Mutating a nanobody against a Vulgatibacter DUF2203 protein

The target was a DUF2203 domain-containing protein from Vulgatibacter: MPSRLFSQSEANSLVPTLQLSFATISEMRSGVEELLADLASGDPTRIAGILRGEEPVPPGEEPRIEKLQSLIVELGEAVESVVAQGVIIQELDPGMVDFPSLFDGRVVLLSWQYGEHAVEYFHELDDGFESRAPLPDAHPVLH

The starting binder was a nanobody (VHH): QVQLQESGGGLVQPGGSLRLSCAASGTILYLGLMGWYRQAPGKERELVASIFLDIFKSYAESVEGRFTISRDNVKNTLYLQMNSLKPEDTAMYYCRDEMKGSWGQGTQVTVSS

Backbone model:
């Protein structure tokens, strides 16, 4: 069960903060992606082992690996700050977020994508973000 | 902390398909480098597929084009879709949260004629 249920009004109150958060998250995600593309050790098994500290860092890649680890930590902290609000992150770039909500006696997901001015869509728990539909006009979400 | 539970294994004929699930009890799939591993009898555990955020997915050469890793952040569940299964794919399959080092208990996949 979700740790928090949102009304549309409550979800909308987070939108300004989420816009700022995902601008920062998008920058950090791009940095991670760039560092991964620059690593000469492209073997996925080896990269995973290096990040876990179970494989040695290849000579000459130490600064990039250290930067990658640091940036992953920073990205993780930014993501955790968003998730701590009770929000579900679907994508980091573009930022795509679901808010658990109660609608007609059932739990649904209010949805928001970075750049949208307000929370205006929802989808069912078993549906994807892409299946979202407009919220009915001015209808209360029970809270 | 994070606990991982695999399911979806079973007995299947060569050429068949299975979808493995890894349910996470915790908040972690959003942040993770996640992997599927397998261990056949008498062999070492090997990485089969990995997924990092929405940035990359990677696969062992032996499964490339046949297996697909994915996740559902609402259900906090990692998946491995396995198509065109071969007897060589027979193994115990495990999911792992690579950032925390956590392992699931495993689910057996057996491909036999």
């Amino acid at each position: 069960m979700p740790s928090r249920l949102f009304s549309q009004s409550e979800a909308n109150s987070l939108v300004p903060t989420l816009q700022l958060s995902f601008a920062t998250i998008s920058e950090m995600r791009s940095g991670v992606e760039e560092l991964l593309a620059d690593l000469a050790s492209g073997d996925p098994t080896r990269i995973a082992g290096i990040l876990r500290g179970e494989e040695p860092v290849p000579p000459g890649e130490e600064p990039r690996i250290e930067k990658l680890q640091s940036l992953i930590v920073e990205l993780g902290e930014a993501v955790e700050s968003v998730v701590a609000q009770g929000v579900i992150i679907q994508e980091l770039d573009p930022g795509m977020v679901d808010f658990p909500s109660l609608f007609d006696g059932r739990v649904v997901l209010l949805s928001w994508q970075y750049g949208e001015h307000a929370v205006e869509y929802f989808h069912e728990l078993d549906d994807g973000f892409e299946s979202r539909a407009p919220l009915p006009d001015a209808h209360p979400v029970l809270h | 902390q994070v606990q991982l539970q695999e399911s979806g294994g079973g007995l299947v004929q060569p050429g068949g398909s299975l979808r493995l699930s890894c349910a996470a009890s915790g908040t972690i799939l959003y942040l993770g480098l996640m992997g599927w591993y397998r261990q056949a009898p008498g062999k070492e555990r090997e990485l089969v597929a990995s997924i990092f955020l929405d940035i990359f997915k990677s696969y062992a050469e032996s499964v490339e084009g046949r297996f697909t890793i994915s996740r559902d952040n609402v259900k906090n569940t990692l998946y491995l879709q396995m198509n065109s299964l071969k007897p060589e794919d027979t193994a115990m399959y495990y999911c792992r949260d690579e950032m925390k080092g956590s392992w699931g208990q495993g689910t057996q996949v057996t491909v036999s004629s």

The site lay mostly on helices, where target V32, L36, A48, L51, I72, L75 and V79 offered a hydrophobic surface, and extended onto a strand at target I88 to E91. Its charged groups included target R29, E33, R52 and E80.

Every structure and binding outcome described here was predicted by computer, and none was measured. Residues are numbered sequentially along each chain, without an antibody numbering scheme. All mutations were in the binder, and each variant was built on and compared with the best design so far, called the reference.

The first variant, L53I+D54T, had lower predicted affinity than the starting design. In CDR2, L53 had rested against target L75 and L92, while D54 formed a salt bridge and a backbone hydrogen bond with target R29. Isoleucine lay against that arginine instead, and neutral threonine made neither bond. Either loss could have been responsible.

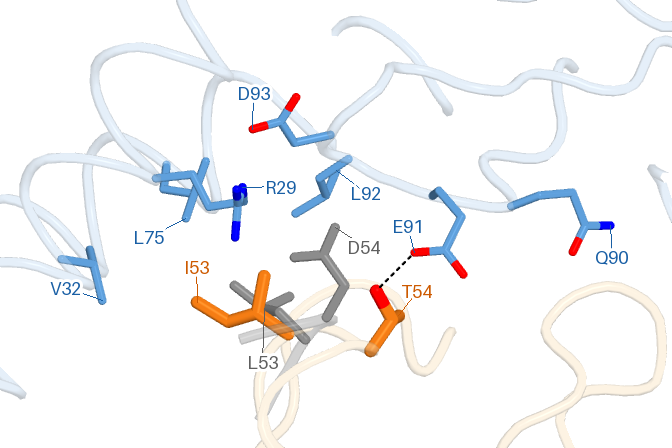
L53I+D54T near target R29, L75 and L92, with old side chains in gray, new ones in orange and target residues in blue. Here and below, any dashes link polar atoms that lie close in one sampled model; the description keeps to bonds found in a majority of the models.

E98R lowered predicted affinity sharply. The CDR3 glutamate had paired with target R52, so an arginine there probably brought positive charges together. The variant could not be placed reliably on the target, leaving its contacts unknown.

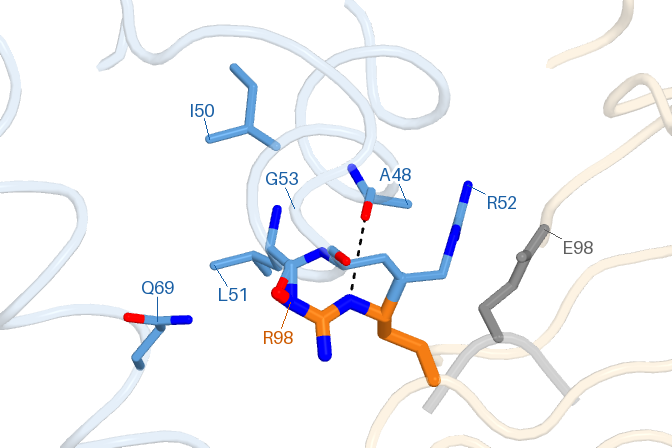
E98R beside target A48, L51 and R52.

With L31A+F52Y+E98D, predicted affinity was about the same, and the reference was kept. The shorter aspartate preserved the salt bridge to target R52. Alanine gave up target G76, and tyrosine held target I72 but left V32 and L36. The contacts did not explain why this thinner packing was tolerated.

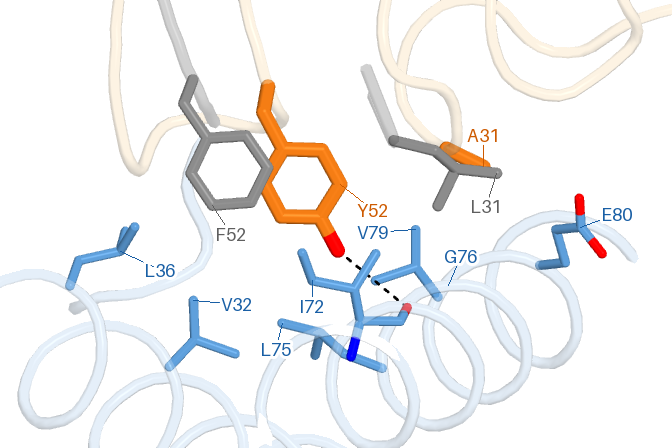
L31A+F52Y among target V32, L36, I72 and V79.

E98Q also left predicted affinity essentially unchanged and was not adopted. Glutamine replaced the salt bridge with a hydrogen bond to target T45 and a backbone hydrogen bond with target R52. A negative charge therefore seemed dispensable here when a neutral polar group took its place.

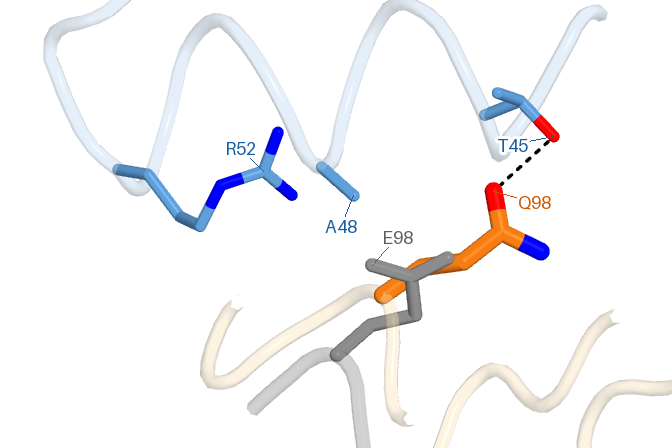
E98Q with target T45, A48 and R52.

Predicted affinity was lower for L53D+D54P+S58T. D53 exchanged leucine's hydrophobic contacts for a position near target E91, where the like charges probably repelled. Proline still touched target R29 but could not pair with its charge, and T58 lost the contact serine had made with target P44.

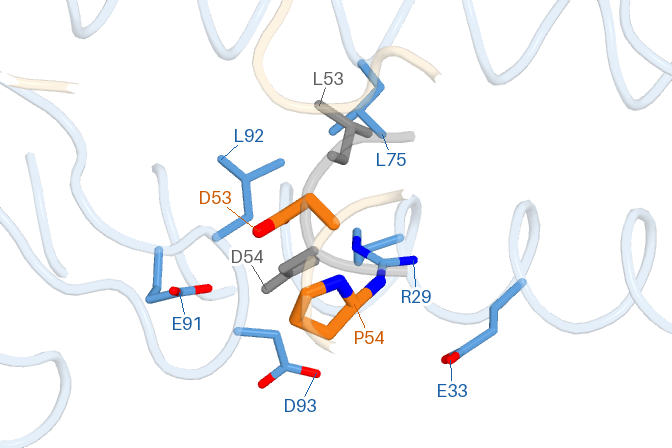
L53D+D54P near target R29, L75 and E91.

D54Q+R96Q gave lower predicted affinity too. The glutamines relieved like-charge encounters with target E91 and R52, but also removed the salt bridges from D54 to target R29 and from R96 to target E54. The attractions may have been worth more than the repulsions cost.

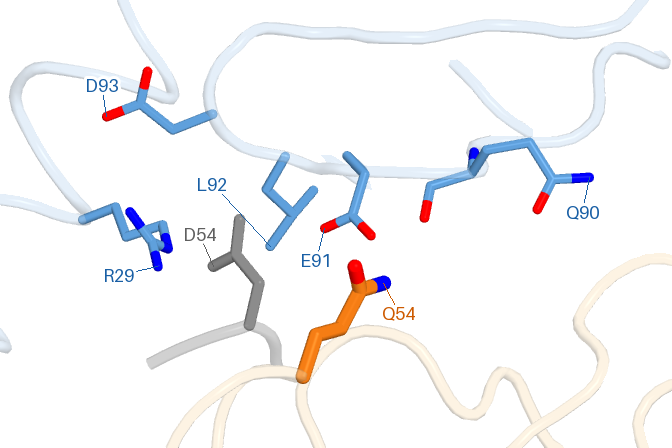
D54Q beside target R29, Q90 and E91.

L31I+I55L+M99F had higher predicted affinity and became the reference. Where methionine had touched only target I72, the broad ring of F99 also covered target A48 and L51. I31 and L55 kept most of their predecessors' packing, though they lost target E80 and V32, respectively. Fuller burial of the hydrophobic patch by CDR3 was a plausible cause, but the mutations were not tested separately.

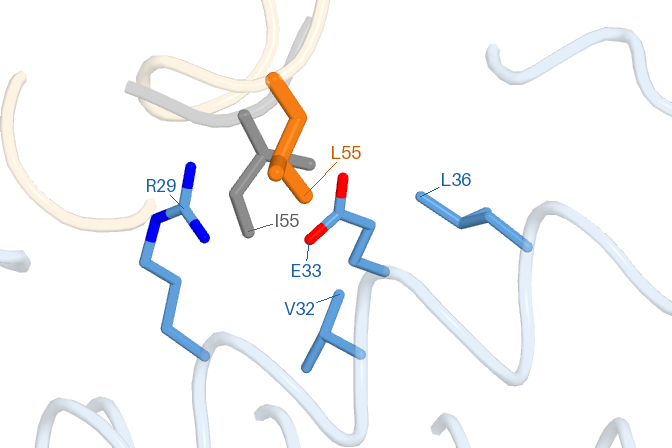
I55L among target R29, V32, E33 and L36.

I28R made little difference to predicted affinity, so I28 stayed. The isoleucine had no consistent partner in this reference, whereas arginine formed a salt bridge with target E80 and leaned on target V83. An added ion pair can bring no net gain, perhaps because both charges must shed water to form it.

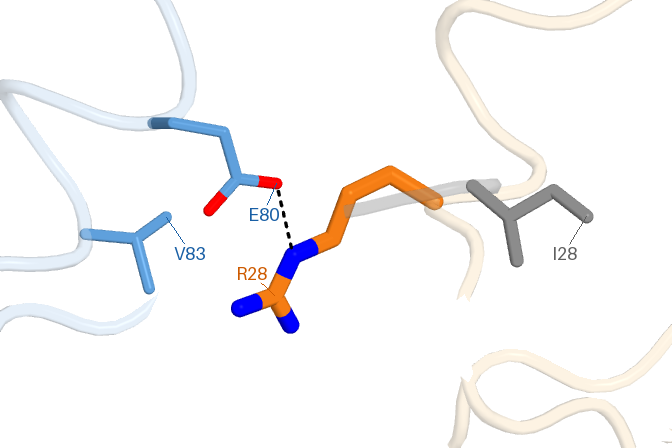
I28R next to target E80 and V83.

For S50E+L55Y+F56L, predicted affinity was much lower. Y55 lost leucine's packing against target R29 and E33, L56 left target P44, and E50 only grazed target T45, as serine had. The unmutated L53 and D54 also lost their hold on target L75 and the salt bridge to target R29, suggesting a disturbance across CDR2.

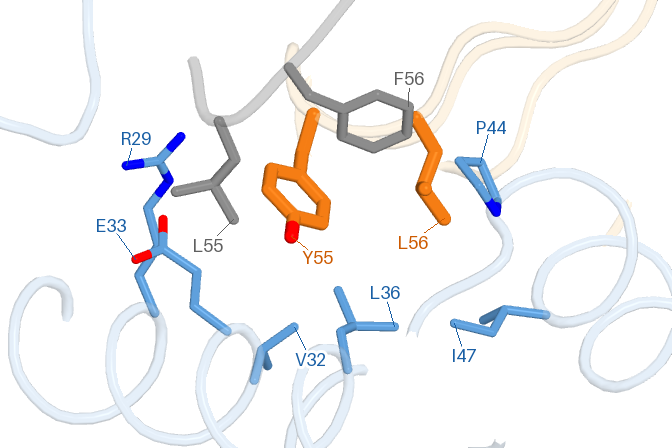
L55Y+F56L near target R29, E33, L36 and P44.

Y30W+E98L+G101R likewise brought far lower predicted affinity. Y30 had hydrogen-bonded to the backbone of target I89, and E98 had paired with target R52. No dependable structure emerged for the variant. Removing an acid while adding an arginine near target R52 was one possible cause, and the bulk of tryptophan was another.

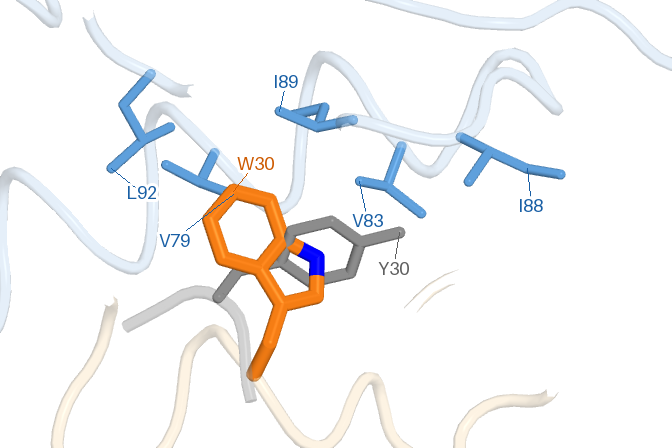
Y30W among target V79, V83, I89 and L92.

Y30M alone raised predicted affinity and was carried forward. Methionine gave up tyrosine's hydrogen bond but stayed against target I89 and reached target L92. A flexible, nonpolar side chain apparently suited this edge of the strand better than a rigid ring, even at the cost of a polar bond.

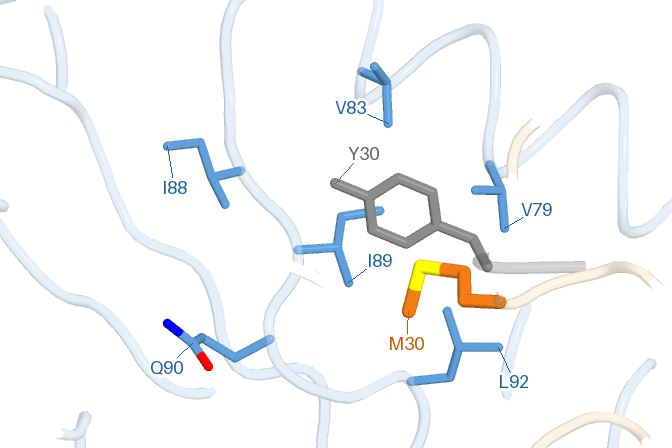
Y30M beside target I88, I89 and L92.

Against this new reference, D54G+F56A+K100S had lower predicted affinity. Trimming the CDR2 side chains removed the salt bridge to target R29 and the ring's contact with target P44, either of which could account for the drop. Position 100 only brushed target R52, both before and after.

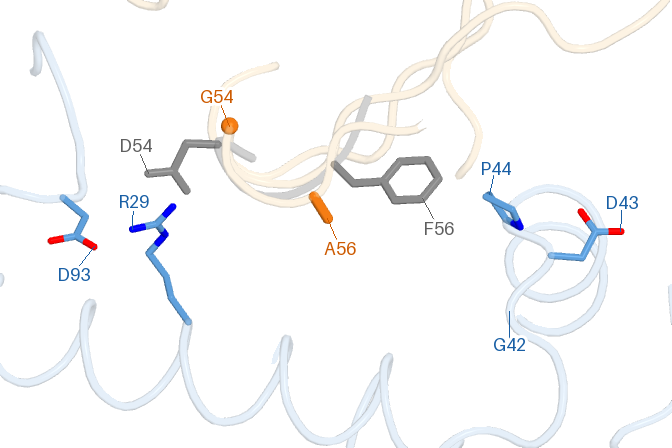
D54G+F56A with target R29 and P44.

Predicted affinity fell steeply with S50G+L55Y+F99V. F99 had been lying against target A48 and I72, and the smaller valine reached neither. Y55 retained target R29 and E33 but lost V32, while position 50 had little contact to lose. Reduced hydrophobic packing in both loops was the likely cost.

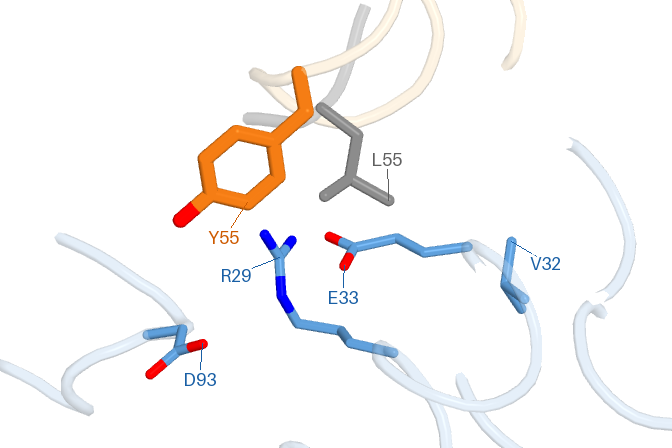
L55Y near target R29, V32 and E33.

The single mutation L53K made predicted affinity much lower. Lysine gained a salt bridge with target E33, but it abandoned target L75 and came close to the positive target R29. In CDR1, I31 also slipped off target G76 and V79. The new ion pair seemed a poor substitute for leucine's nonpolar fit.

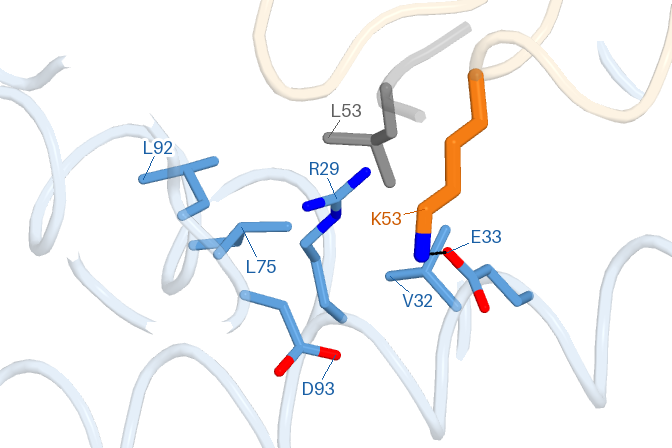
L53K among target R29, E33 and L75.

S50E+F56Y gave higher predicted affinity, and the variant took over as the reference. Serine had scarcely reached the target, but E50 formed a salt bridge with target R52. Y56 kept the contact with target P44 and spread onto target T45 and A48. Either mutation may have helped. S50E had made no such bridge alongside L55Y+F56L, so its value probably depended on the surrounding sequence.

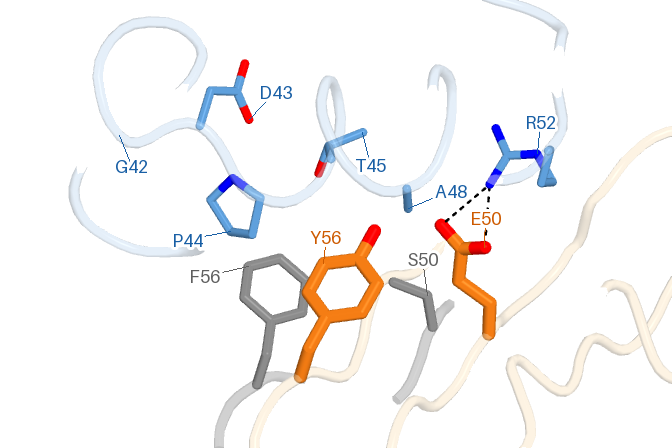
S50E+F56Y beside target P44, T45, A48 and R52.

I28T+F52S was far lower in predicted affinity. By now I28 rested on target V79, E80 and V83, and threonine held none of them. Serine traded the ring's packing against target V32, L36 and I72 for a hydrogen bond to target E33. The binder shifted, as might be expected when small polar groups replace hydrophobic supports.

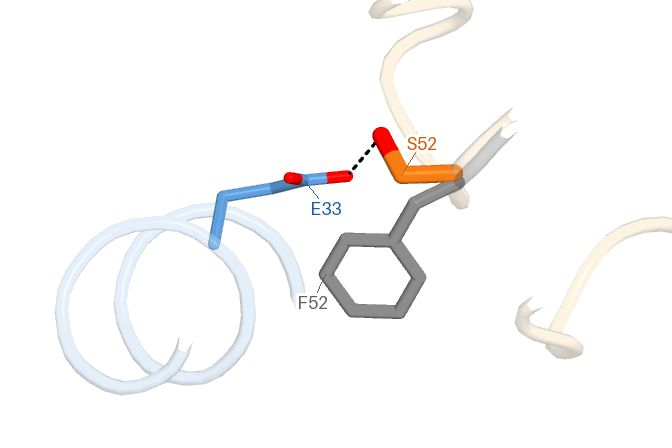
F52S near target E33, with the old binder overlaid on the new pose.

Much lower predicted affinity also followed E50P+L53V. Proline removed the salt bridge to target R52, and the shorter valine no longer reached target L75. The binder again settled in a different position, possibly in part because proline constrained the backbone of CDR2.

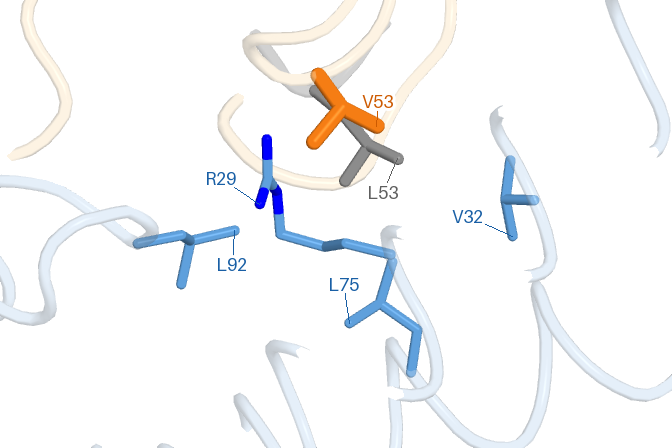
L53V with target R29, L75 and L92.

D54T+L55M+F99I lowered predicted affinity by a wide margin. T54 lost the pairing with target R29, and M55 made no lasting contact where leucine had spanned target R29, V32, E33 and L36. I99 lost target L51 and only skimmed target I72. Both CDR2 and CDR3 appeared to have loosened.

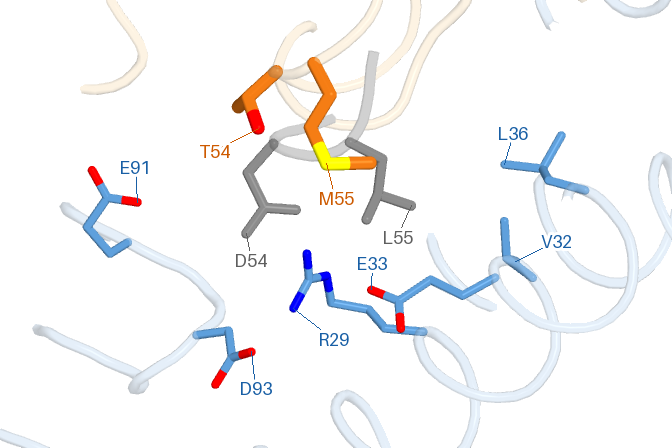
D54T+L55M among target R29, V32, E33 and L36.

The best design overall carried Y30M+L31I+S50E+I55L+F56Y+M99F, with a confidently modelled interface and much higher predicted affinity than the start: QVQLQESGGGLVQPGGSLRLSCAASGTILMIGLMGWYRQAPGKERELVAEIFLDLYKSYAESVEGRFTISRDNVKNTLYLQMNSLKPEDTAMYYCRDEFKGSWGQGTQVTVSS

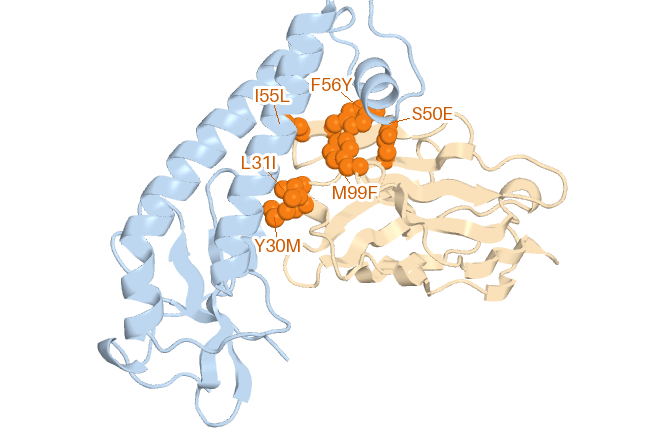
The final complex, with the target in pale blue, the binder in pale orange and side chains that differ from the start as orange spheres.

Taken together, the predictions favored a hydrophobic CDR2 laid across the target's helices. That meant an aromatic ring at binder position 52 against target I72, leucine at 53 against target L75, leucine at 55 along target R29 to L36, and tyrosine at 56 over target P44, T45 and A48. They also favored F99 on target L51 and I72, I28 and I31 around target V79, and M30 against target I89 and L92, near the strand contacts of framework N73 and V74. Of the retained mutations, only Y30M was tested alone.

Among charges, the predictions favored acids at binder positions 50 and 54, facing target R52 and R29, while position 98 tolerated an acid or glutamine. They disfavored arginine at 98 and a charge at 53. Variants combining other mutations with tyrosine or methionine at 55, valine or isoleucine at 53 or 99, or any tested replacement of D54 also fared poorly. A new salt bridge or hydrogen bond did not raise predicted affinity when it came at the expense of CDR2's central hydrophobic packing.